# Shaping a nanobody against formamidopyrimidine-DNA glycosylase

The starting design is a nanobody that sits, mainly through CDR3, against strands and loops of a Bacteroidota formamidopyrimidine-DNA glycosylase.

Target: MPELPDLEVFQQNLSAALQNKKLQEIEVPVTKHLKVKVAVLKKALEGQKLEKIARHGKELFFYFGKNHVLAMHMMLHGKLYLLKKNEEQKFTIATLRFTGGISLALTDFQRAAHLTLDPPEKEAPDALSKEFNDKYLQEQLAKKKTTIKKYLTDQKNVLGIGNAYADEILYTAKISPFSVGKAIPPKMLKDLVTATRKVLKDAIKKINKTHPGITNGEVRDFMQVHVPKKEKSPGGYPIQHVDKGGRTYFTEEQELYS

Starting design: EVQLVESGGGLVKPGGSLRLSCAASGFTISNYNMAWFRQAPGKEREFVSAIAPNDDTYYADSVKGRFTISRDNAKNSLYLQMNSLRAEDTAVYYCARLSRYSNGFGARSAIYWGQGTLVTVSS

All structures and binding effects here come from computation, not measurement. Numbering runs sequentially along each chain, without an antibody scheme.

Binder Y101 and N103 lie around target Y63, while binder N31, Y32, R97, R100, I111 and Y112 meet an acidic patch formed by target E121, E123 and E131. Each design makes substitutions in the running best, initially this nanobody.

## 1. Y32→R + R108→K

Binder Y32 hydrogen-bonds to target E131, and R108 grazes target N67 and H68. Applied to this binder, the pair is predicted to be detrimental to binding. No reliable pose emerges to explain why, and the starting design stays.

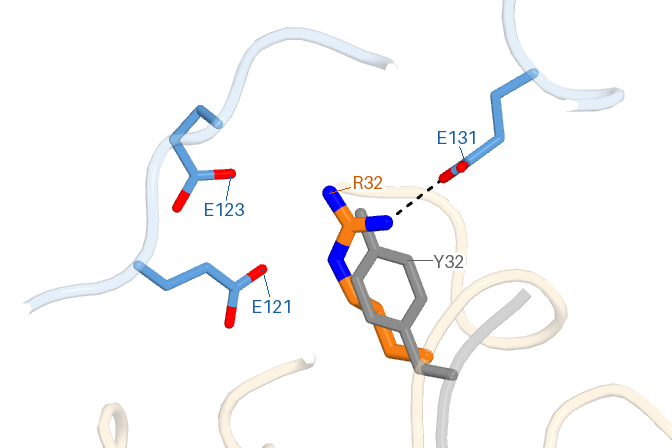
Y32→R near target E121, E123 and E131, with the old side chain gray, the new orange and target residues blue. Each close-up shows one of several predicted models, with close polar atoms joined by dashes; the text goes by what most predictions agree on, which may be fewer bonds.

## 2. S99→H + S102→I

Binder S99 lightly touches target E121, and S102 brushes target Y63 and V69. Once these substitutions are introduced, the predicted interaction weakens, so both are dropped. Larger side chains may crowd the loop, but the pose is too uncertain to tell.

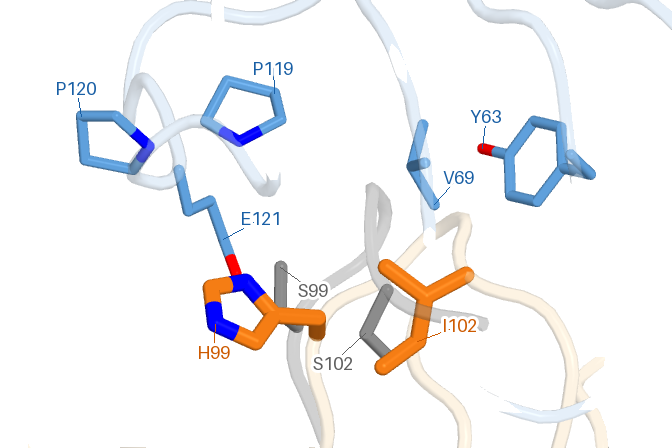
S99→H + S102→I overlaid on the earlier pose, near target Y63, V69 and E121.

## 3. N31→F + Y32→R

Binder N31 rests against target E131, to which Y32 hydrogen-bonds. This variant is computed to reduce affinity and is set aside. Without a dependable pose, neither substitution can be singled out.

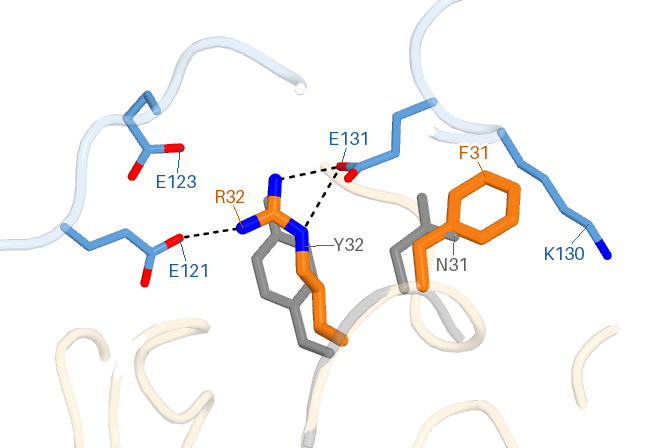
N31→F + Y32→R beside target E121, E123, K130 and E131.

## 4. R97→D + R100→K + Y112→L

Binder R97 forms salt bridges with target E121 and E123, R100 with E121 and E131, and Y112 hydrogen-bonds to E123. The combination is predicted to harm binding and is discarded. Its placement is uncertain, but aspartate facing glutamates plausibly turns attraction into repulsion.

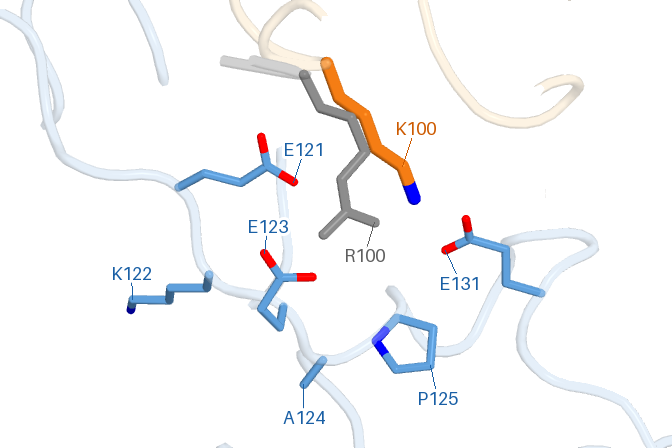
R100→K overlaid on the earlier pose, near target E121, K122 and E131.

## 5. T28→K + N31→F + S99→N

Binder T28 has no steady contact, N31 leans on target E131, and S99 grazes target E121. With these substitutions, the predicted interaction strengthens greatly, making this the running best.

F31 packs against target K130 and E131, while N99 contacts target E121 and hydrogen-bonds to the P119 backbone. K28 has no stable partner in this model. A ring covering the hydrocarbon parts of charged side chains and an amide reaching farther than serine probably help, though neither is isolated.

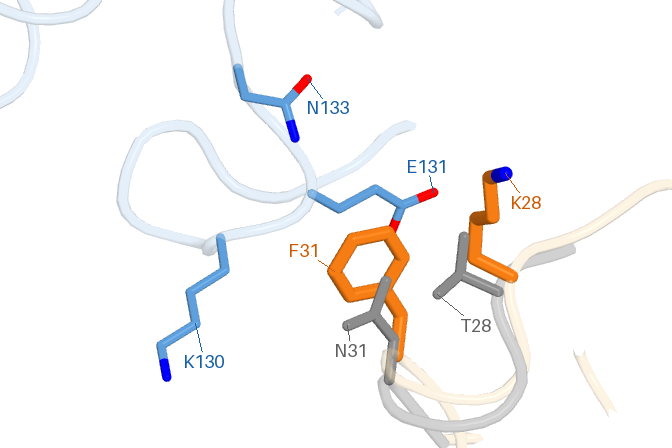
T28→K + N31→F with target K130, E131 and N133.

## 6. R97→Y + Y101→T + S102→D + N103→L

Binder R97 pairs with target E121, Y101 nestles against target H56 and F61, S102 brushes target Y63, and N103 hydrogen-bonds to the target backbone at F64, G65 and H68. The variant sharply reduces predicted affinity and is dropped. No trustworthy pose remains, perhaps because a charge, an aromatic ring and a hydrogen-bonding amide vanish together.

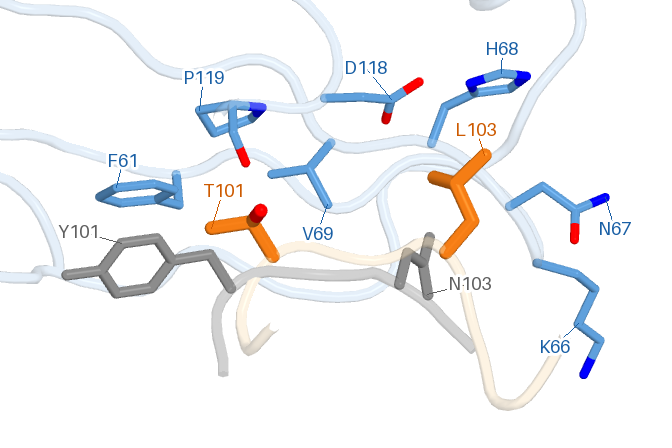
Y101→T + N103→L overlaid on the earlier pose, near target F61, K66 and H68.

## 7. F31→R + R100→Y + S102→G

Binder F31 covers target K130 and E131, R100 bridges to E131, and S102 skims target Y63 and V69. Applied together, these substitutions are predicted to be highly detrimental, so design 5 stays. The pose is unresolved; lost packing, lost charge pairing and a floppier loop could each contribute.

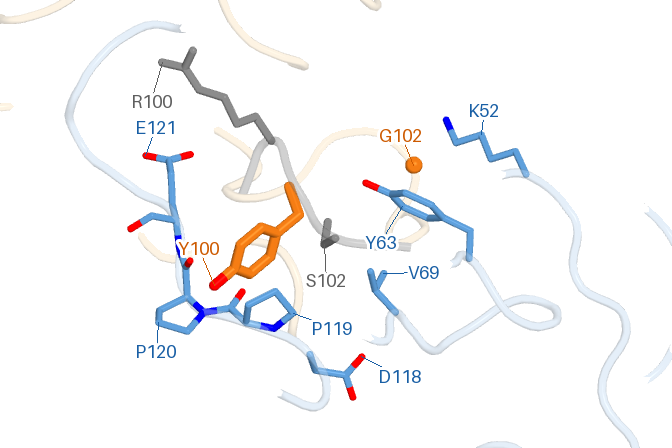
R100→Y + S102→G overlaid on the earlier pose, near target Y63, V69 and E121.

## 8. R100→E + N103→T + R108→S + I111→V

Binder R100 and R108 form salt bridges with target E131 and D118 respectively, N103 holds the target backbone, and I111 touches target E121. Once all are replaced, the modelled interaction weakens greatly, and the variant is dropped. No pose is reliable, but charge reversal beside the acidic patch and loss of the amide are likely costs.

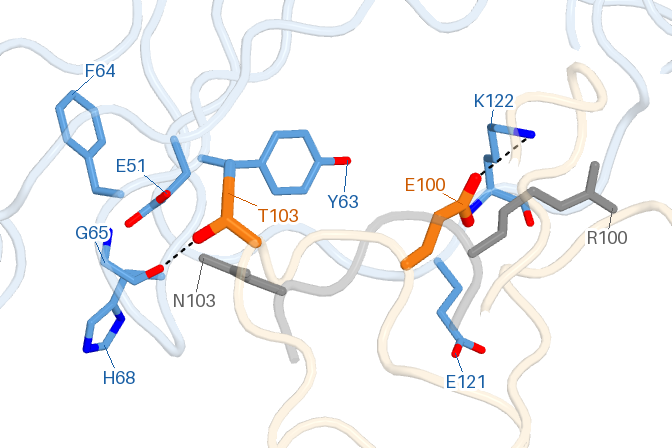
R100→E + N103→T with target F64, G65, H68 and E121.

## 9. Y32→R + S102→A

Binder Y32 now only grazes target E121 and E131, as S102 does target Y63 and V69. This variant is predicted to enhance affinity and becomes the running best.

R32 forms salt bridges with target E121, E123 and E131, while A102 remains a marginal contact. Charge complementarity is the likely reason. Yet Y32→R also appears in designs 1 and 3, so any benefit seems to depend on the accompanying residues.

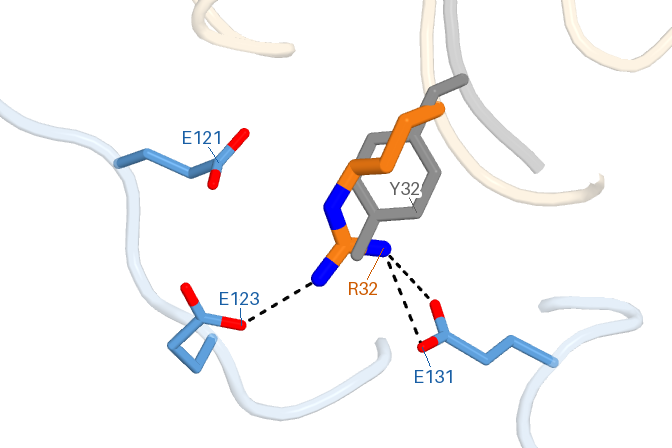
Y32→R among target E121, E123 and E131.

## 10. R97→H + Y101→A + A102→P + N103→G

Binder R97 pairs with target E121 and E123, while Y101, N103 and, faintly, A102 contact the region around target Y63. The set is predicted to damage binding severely and is discarded. No convincing pose is found; stripping side chains and altering backbone flexibility probably undo the CDR3 fit.

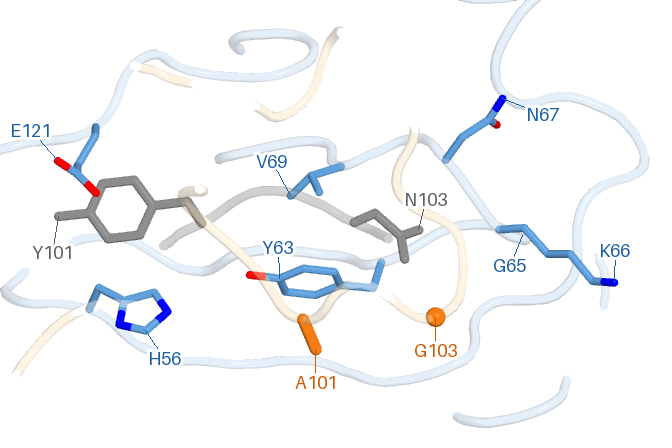
Y101→A + N103→G overlaid on the earlier pose, near target H56, Y63 and G65.

## 11. K28→T + G106→L + I111→V

Binder K28 now forms a salt bridge with target E139, G106 has no steady contact, and I111 rests on target E121. With these substitutions, the predicted interaction persists about unaltered, so design 9 stays.

T28 loses the bridge, L106 packs against target N67, and V111 still meets E121. The effects may be small or may cancel.

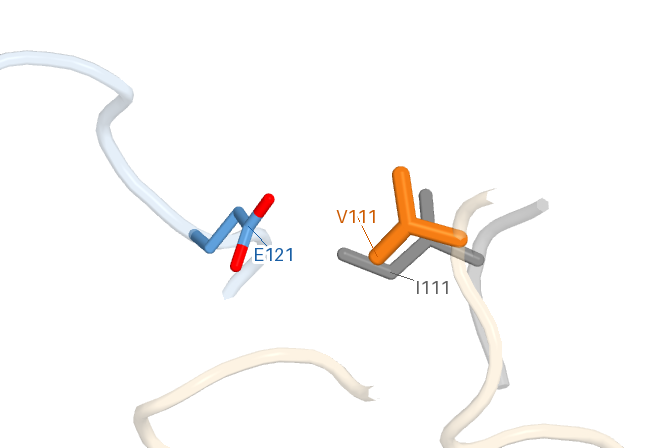
I111→V beside target E121.

## 12. P53→D + L98→N + G106→L + R108→K

Binder P53 and G106 lack steady contacts, L98 brushes target E121, and R108 engages target D118 and the N67 backbone. The variant is computed to enhance affinity and becomes the running best.

L106 lies against target N67, K108 gives up the arginine's bonds, D53 has no stable contact, and N98 remains peripheral. Elsewhere, binder R32 gains a hydrogen bond to the target E123 backbone, and R100 engages target E121 and the A124 backbone, although Y101 leaves target P120. The loops may settle better against the acidic patch, but no single substitution earns the credit.

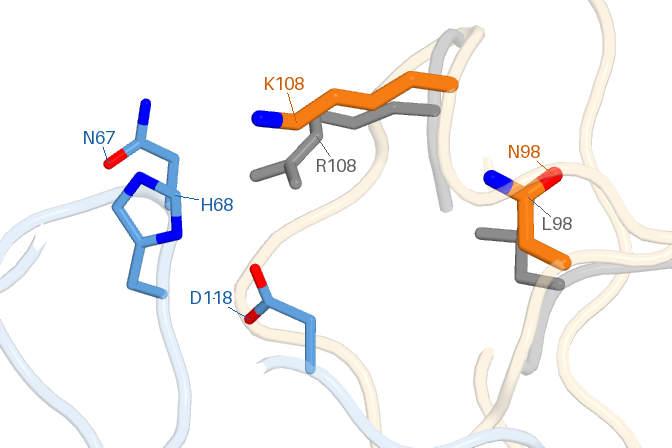
L98→N + R108→K with target N67, H68 and D118.

## 13. K28→A + F31→I + N98→L + I111→V

Binder K28 pairs with target E139, F31 covers target K130 and E131, and I111 and, faintly, N98 touch target E121. Applied here, the set is predicted to be strongly detrimental and is dropped.

Contacts with target E139 and K130 disappear, V111 only skims E121, and binder R32 and R100 lose backbone hydrogen bonds, though Y101 regains target P120. Since design 11 tolerates losing K28 and shortening I111, suspicion falls more on F31→I and N98→L.

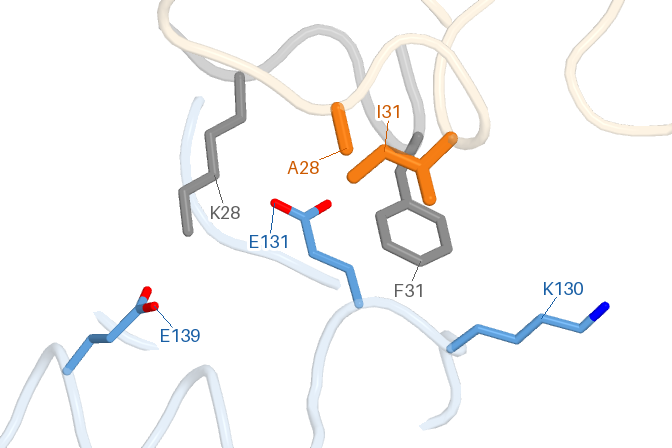
K28→A + F31→I near target K130, E131 and E139.

## 14. F31→M + R97→K + Y101→K

Binder F31 rests on target K130 and E131, R97 bridges target E121 and E123, and Y101 fits among target H56, F61, E121 and K122. Once these substitutions are introduced, the predicted interaction weakens greatly, and none is kept. The pose is uncertain, but flexible chains probably replace the aromatic rings poorly.

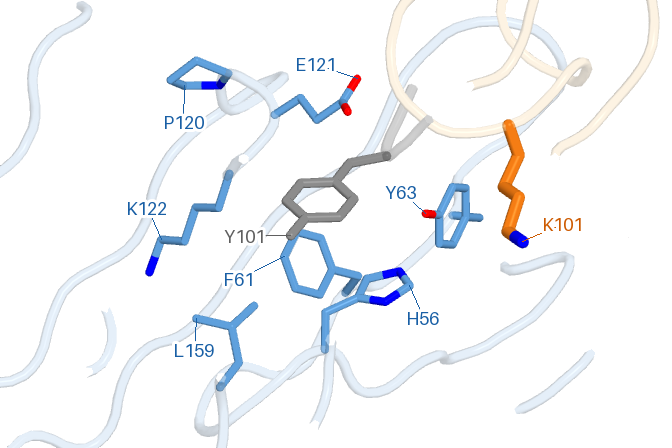
Y101→K overlaid on the earlier pose, near target H56, F61 and K122.

## What this target wants

Design 12 is the overall best, with a confidently modelled interface and far better predicted binding than the start. It carries T28→K + N31→F + Y32→R + P53→D + L98→N + S99→N + S102→A + G106→L + R108→K.

Final design: EVQLVESGGGLVKPGGSLRLSCAASGFKISFRNMAWFRQAPGKEREFVSAIADNDDTYYADSVKGRFTISRDNAKNSLYLQMNSLRAEDTAVYYCARNNRYANGFLAKSAIYWGQGTLVTVSS

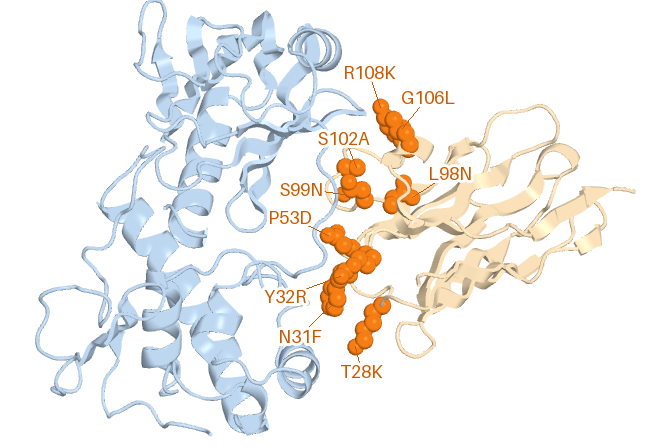
The final complex, with the target pale blue, the binder pale orange and side chains differing from the start as orange spheres.

The predictions favor arginines at binder positions 32, 97 and 100, facing target E121, E123 and E131, with R32 succeeding only in the company of the design 5 substitutions and A102. They favor aromatic rings at 31, over target K130 and E131, and at 101, against target H56 and F61. Asparagines at 99 and 103 supply hydrogen bonds to the target backbone, and position 102 stays small.

Because substitutions come in groups, these preferences remain inferences. The predictions argue against acidic residues at binder 97 or 100, against removing either ring, and against giving up the amide at 103.